# Nanobody substitutions against a Methylobacterium DUF6894 protein

The target is a DUF6894 domain-containing protein from Methylobacterium: MPRYFFNIRDRTGLIDDPDGDEVASVAAVQVLAKAIVDDILGNPGTYGDPQAWQRRSFEITDETGDIVLVVPFDDRVADD

The starting nanobody, numbered sequentially like the target: EVQLVESGGGLVQAGGSLRLSCVASGIGSSVLYMAWYRQPPGNERDWVATIVLWLKFYADSVKGRFTVSRDNAKNTLYLQMNSLEPEDTATYYCWDQPRNIWGQGTLVTVSS

Predicted starting complex, target first:
């Protein structure tokens, strides 16, 4: 199963996912990442200030280091 | 049919430690994005900890004492509980939030 790294981009730089996780496809990565974004923005008691998160993105890479997907935390870009 | 089965609960003295396990099974199951909750006797279910990929989040009442972790090869979520207090007595549940599936719970009793 392919391995993807769910790195977090913010104003100060990139926070690397240290281990990555196996996910079946890029389509499955997108579904997972969008679900996590929605949960993080919807649950500030768990995850902290949603405005701080909205300045971030998932910058998802494969094992070669290539970016395969970028998922912003800005809820105004919510999936429709 | 994703199923979650918790284990590792029991009776422990204050100051002691336990490690809870939550084994996920079934097609489509994973432990990448899961939470621990607990229900003290006669009370509502309270959030304990959440793991999202490599990110870990804790309720204030357990910070520094509890650690959530996962082992993808075993499809298992863990909760390491240290410095246990009588107030930690509860049934502990794991939760697959995307699928809204709960385990059956494992009872932790902390005696003073």
């Amino acid at each position: 199963m392919p391995r993807y790294f769910f790195n977090i981009r913010d104003r100060t730089g990139l926070i690397d996912d240290p281990d990555g996780d196996e996910v079946a496809s890029v389509a499955a990565v997108q579904v997972l990442a969008k679900a996590i974004v929605d949960d993080i923005l919807g649950n500030p008691g768990t995850y902290g200030d949603p405005q701080a998160w909205q300045r971030r993105s998932f910058e998802i890479t494969d094992e070669t280091g290539d970016i395969v997907l970028v998922v912003p935390f800005d809820d105004r870009v919510a999936d429709d | 049919e994703v199923q979650l089965v918790e284990s590792g609960g029991g009776l422990v003295q204050a100051g002691g430690s336990l490690r809870l396990s939550c084994v996920a099974s079934g097609i489509g199951s994973s432990v990448l994005y899961m939470a621990w909750y607990r229900q003290p006797p006669g009370n509502e279910r309270d959030w304990v900890a959440t793991i999202v990929l490599w990110l870990k989040f804790y309720a204030d009442s357990v910070k520094g004492r509890f650690t959530v972790s996962r082992d993808n090869a075993k499809n298992t979520l863990y909760l390491q509980m240290n410095s246990l207090e009588p107030e930690d007595t509860a049934t502990y549940y794991c939760w697959d939030q995307p699928r809204n599936i709960w385990g059956q719970g494992t009872l932790v009793t902390v005696s003073s």

All structures here, and all gains, losses and ties in binding, were computed rather than measured.

1. The first candidate added V31L/N100K to the starting design, the initial incumbent. Neither V31 in CDR1 nor N100 in CDR3 had a stable contact with the target. Predicted binding was essentially unchanged, and the incumbent stayed. The new side chains also failed to engage the target, which probably explains the tie, although the binder's L32 picked up a contact with target L32.

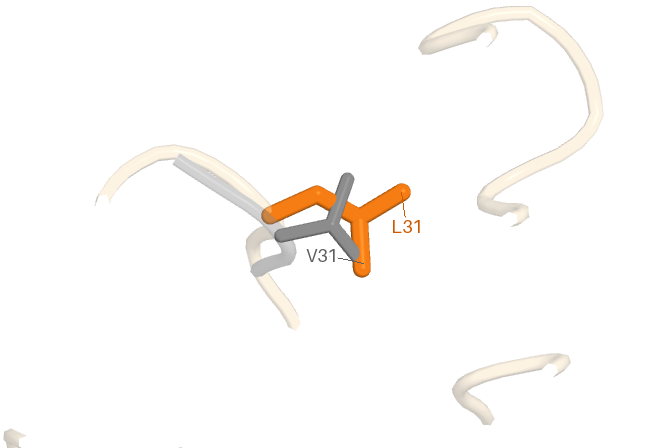
V31L, with the old side chain in gray and the new in orange; target residues, blue in these close-ups, are too distant to appear here. Throughout, dashed lines are the polar contacts of just the one model drawn; a bond that most other predictions lack is treated as absent in the text.

2. L53K replaced a CDR2 leucine that rested against target F6, I36 and F58. The candidate was predicted to bind far more weakly and was dropped. K53 traded those contacts for a salt bridge to target D21, while the binder's W54 reached target D16. An exposed ion pair was probably poor compensation for leaving a hydrophobic patch uncovered.

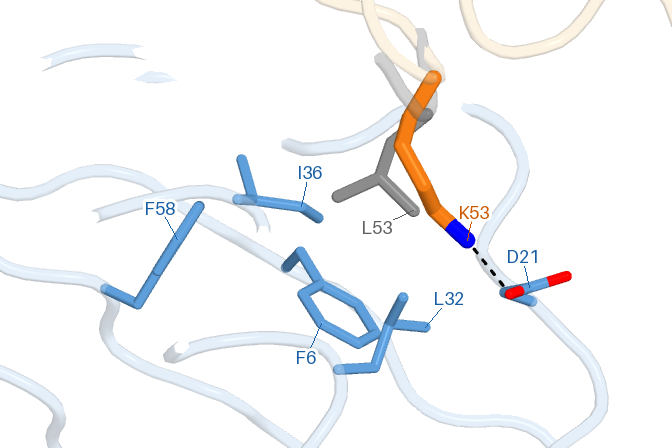
L53K with target F6, D21, I36 and F58.

3. L53M/F57L changed the same leucine along with CDR2's F57, which lay against target Y47 and W53. A large predicted loss ruled the candidate out. No reliable pose emerged, so contacts could not explain the result. Both replacements were hydrophobic, hinting that shape mattered too, but their effects could not be separated.

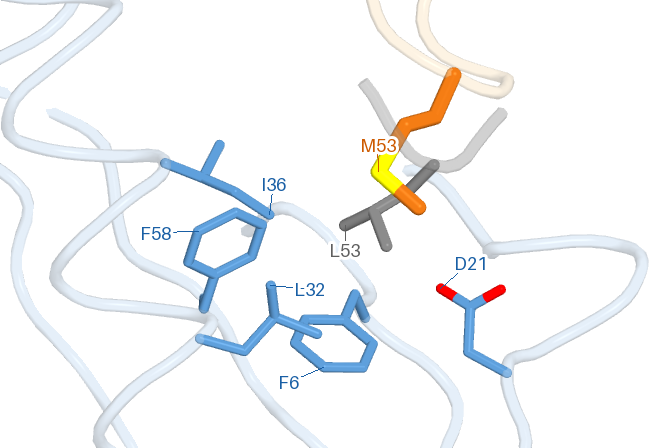
L53M with target F6, L32, I36 and F58.

4. Y33L/Q97K altered two residues that hydrogen-bonded to D39 on a target helix; Y33, in CDR1, also leaned on that aspartate and on target I36. Predicted affinity increased, and this candidate became the incumbent. L33 kept the packing without the hydrogen bond, while K97 in CDR3 lay against D39 and formed a salt bridge. A positive charge plausibly suited the aspartate better than a neutral amide, though neither substitution was tested alone.

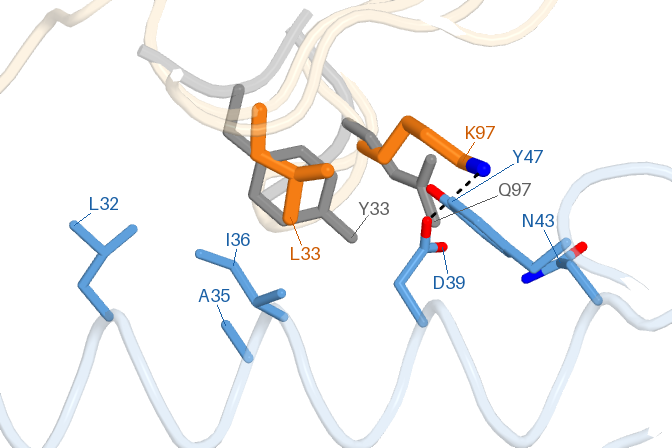
Y33L/Q97K with target I36, D39 and N43.

5. W54F shrank a CDR2 tryptophan that covered target strand residues F6 and I8 and loop residues D17 and P18. Predicted binding held about level, so W54 stayed. F54 kept I8, D17 and P18 and exchanged F6 for target I15. A single aromatic ring apparently covered this surface about as well as the larger indole.

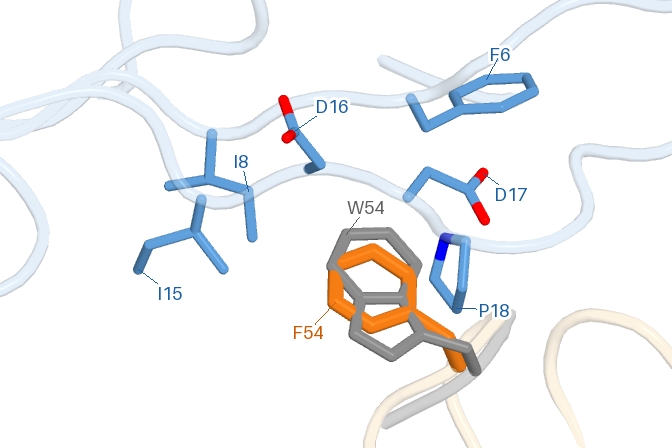
W54F with target F6, I8, I15, D17 and P18.

6. In L32V/F57E, the binder's L32 had been touching target D21, and F57 target Y47. The pair was predicted to diminish binding sharply and was not kept. V32 met target D21 and L32, and the binder's S30 also reached D21. E57 sat against target T46 and Y47, while the binder's T50 lost Y47. Putting a carboxylate in place of a ring beside that tyrosine was a likely cost, though the valine may have contributed.

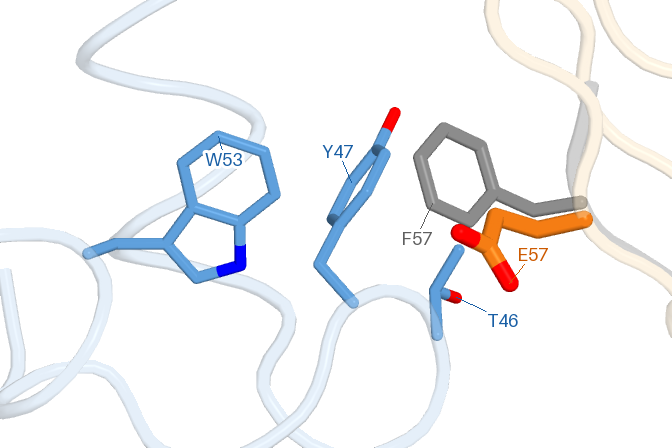
F57E with target T46, Y47 and W53.

7. L33Y/L53I restored the original tyrosine, where L33 contacted target I36 and D39, and changed the leucine facing target F6, I36 and F58. Predicted binding was weaker, and the incumbent stood. Y33 regained its hydrogen bond to D39 and added target L32 and A35; I53 exchanged F58 for target L32. The binder's W54 hydrogen-bonded to the target F6 backbone, and its L55 met target I8. These richer contacts did not explain the loss, though isoleucine's branching near the backbone may have fitted less well.

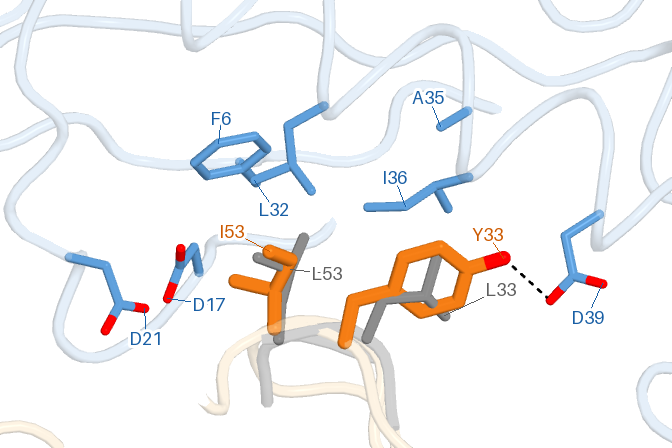
L33Y/L53I with target F6, L32, A35, I36 and D39.

8. T50S/F57H changed two CDR2 residues that bore on target Y47, with T50 also touching target T46. Predicted affinity decreased steeply, and both substitutions were discarded. S50 had no lasting contact, while H57 lay against T46 and Y47. Losing threonine's methyl group and introducing a smaller, more polar ring could each have weakened the hydrophobic cover over the tyrosine.

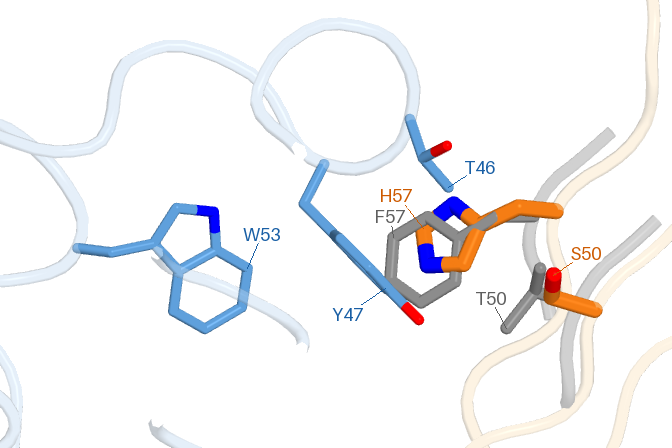
T50S/F57H with target T46, Y47 and W53.

9. V52N/W54I replaced the CDR2 valine nestled against target I36 and Y47, and the tryptophan over target F6, I8, D17 and P18. The candidate was predicted to bind much more weakly and was set aside. Its pose was too uncertain to assign contacts. An amide in a hydrophobic site and the loss of a flat ring were both plausible causes.

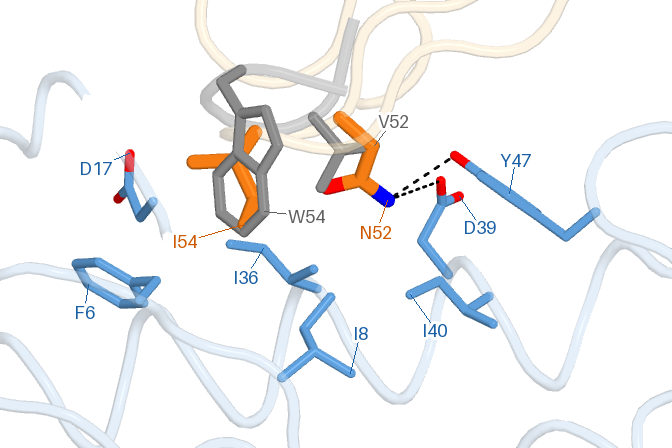
V52N/W54I with target F6, I8, I36 and Y47.

10. L32Y/W54Y put tyrosines in place of the binder's L32, which touched target D21, and W54, which spanned target F6, I8, D17 and P18. The result was a predicted gain and a new incumbent. Y32 settled against helix residues L32 and I36 of the target. Y54 retained D17 and P18 and hydrogen-bonded to the backbone of F6. Better coverage of the helix, a ring with a polar anchor, or both could have been responsible.

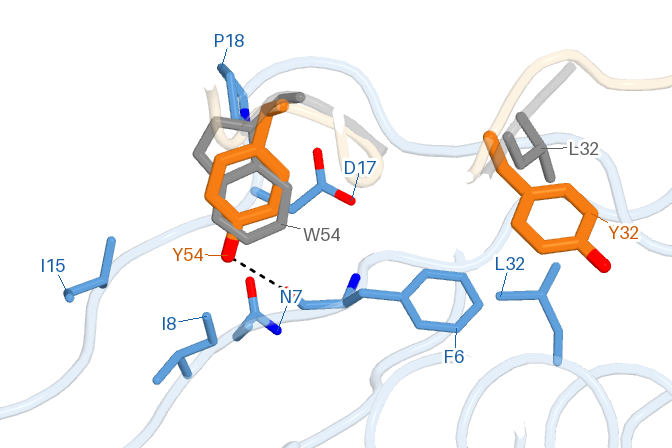
L32Y/W54Y with target F6, D17, P18 and L32.

11. Y54N removed the ring that bonded to the target F6 backbone and rested on target D17 and P18. Predicted affinity decreased, so the tyrosine was retained. N54 still touched D17 and P18 but lacked the hydrogen bond. Elsewhere, the binder's L33 lost target I36 and its K97 gained a hydrogen bond to target N43. Since phenylalanine had earlier matched tryptophan without any such backbone bond, the missing aromatic surface probably mattered.

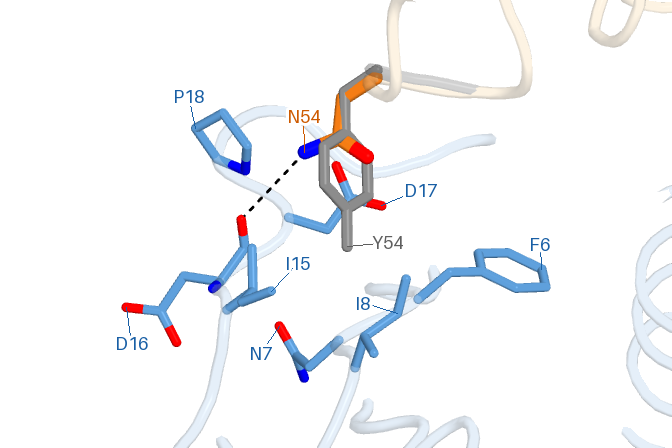
Y54N with target F6, I8, D17 and P18.

12. L53K/F57L changed the binder's contacts with two hydrophobic patches: target F6, I36 and F58 for L53, and target Y47 and W53 for F57. Predicted binding was far weaker, leaving the incumbent in place. The pose shifted, with K53 touching F6 and forming salt bridges to target D17 and D21, and L57 keeping only W53. The binder's T50 and V52 lost packing, despite new contacts from its Y32 and L33. The lysine seemed again to favor the acidic loop at the expense of hydrophobic contact.

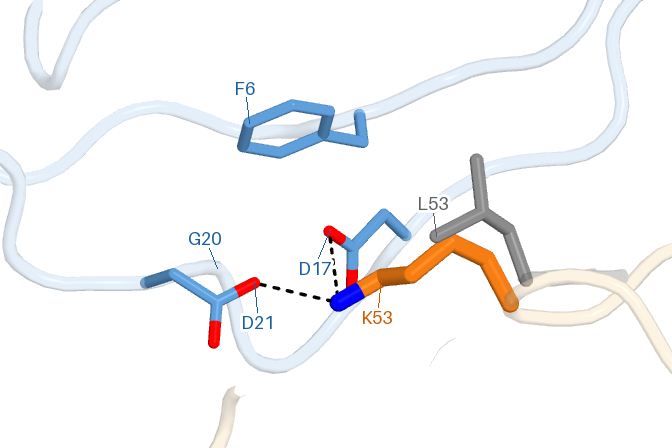
L53K with target F6, D17 and D21, the old binder superimposed on the new pose.

13. S30I/Y32F changed two CDR1 residues: S30, which had no consistent contact, and Y32, which lay on target L32 and I36. Predicted affinity hardly moved, and the incumbent remained. I30 reached target D21 and L32, and F32 added target A35, but the binder's L53 lost target F58. The tyrosine hydroxyl may have been dispensable, or the changes may have offset each other.

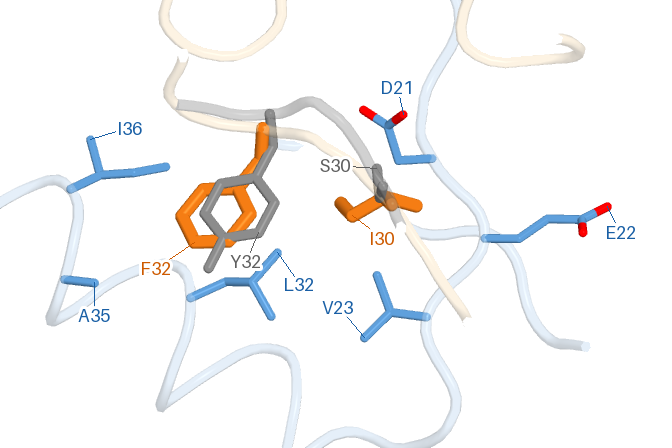
S30I/Y32F with target D21, L32, A35 and I36.

14. P98L replaced a CDR3 proline that made no sustained contact with the target. This candidate was predicted to bind more tightly and took over as incumbent. L98 reached target L32, although the binder's L53 lost target F58. The longer side chain probably buried more of the helix's hydrophobic face, and removing proline may also have let the loop adjust.

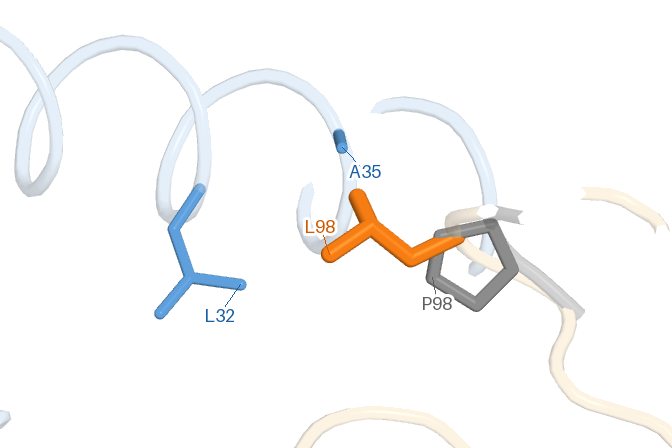
P98L with target L32 and A35.

15. Y54E replaced the tyrosine that touched target F6, D17 and P18 and hydrogen-bonded to the F6 backbone. A large predicted loss followed, and Y54 stayed. E54 kept none of those contacts and sat near target D19. Repulsion from this acidic loop likely compounded the loss of the ring, consistent with the milder penalty for neutral asparagine.

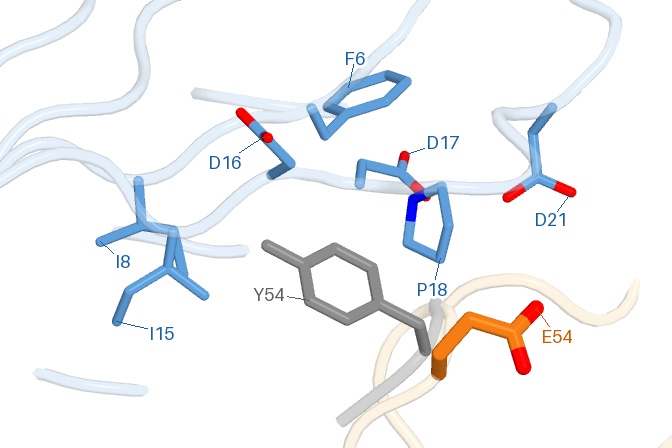
Y54E with target F6, D16, D17, P18 and D21.

16. F57L, this time alone, changed the ring lying against target Y47 and W53. It was predicted to diminish binding greatly and was rejected. L57 touched target T46 and Y47 but not W53, and the binder's T50 lost both T46 and Y47; small additions elsewhere, such as its L33 reaching target A35, did not compensate. Phenylalanine probably both matched the aromatic patch and supported its neighbor's packing. This substitution could also account for much of the loss in candidates 3 and 12.

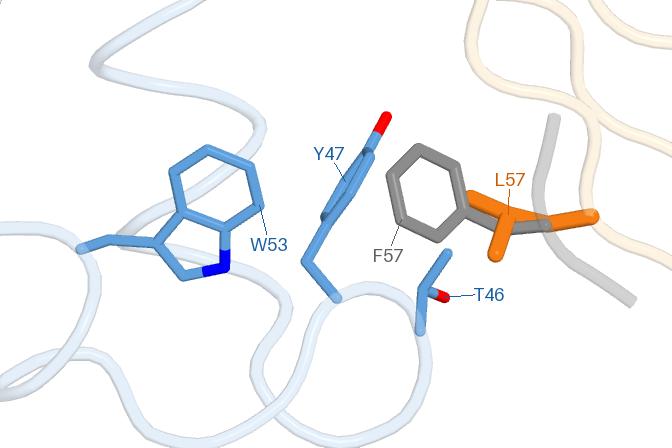
F57L with target T46, Y47 and W53.

The best design overall was candidate 14, carrying L32Y/Y33L/W54Y/Q97K/P98L: EVQLVESGGGLVQAGGSLRLSCVASGIGSSVYLMAWYRQPPGNERDWVATIVLYLKFYADSVKGRFTVSRDNAKNTLYLQMNSLEPEDTATYYCWDKLRNIWGQGTLVTVSS

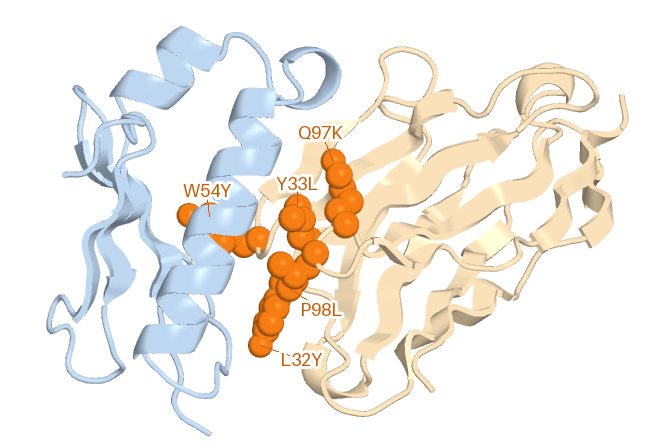
The final complex, with the target in pale blue, the binder in pale orange and side chains that differ from the start as orange spheres.

This design was predicted to bind far more tightly than the starting nanobody, with a confidently modelled interface. In that model, the binder's Y32 touched target D21 and L32 and hydrogen-bonded to the target E22 backbone. The framework contributed too: W47 rested on target T46, while R70 formed a salt bridge and N72 a hydrogen bond with target D21.

For this target, the predictions favored a hydrophobic CDR2 core: leucine at binder position 53 against target F6 and I36, phenylalanine at 57 against target Y47 and W53, and an aromatic ring at 54 over target D17 and P18. T50 and V52 were best left in place, though each was changed only alongside another residue. Along the target helix, the predictions favored leucine at binder position 98 and, on evidence from paired substitutions, an aromatic at 32, leucine at 33 and lysine at 97 opposite target D39.

The predictions argued against lysine at binder position 53, asparagine or especially glutamate at 54, and giving up phenylalanine at 57. Charge appeared useful where it met a partner beside the hydrophobic core, and costly where it replaced part of that core.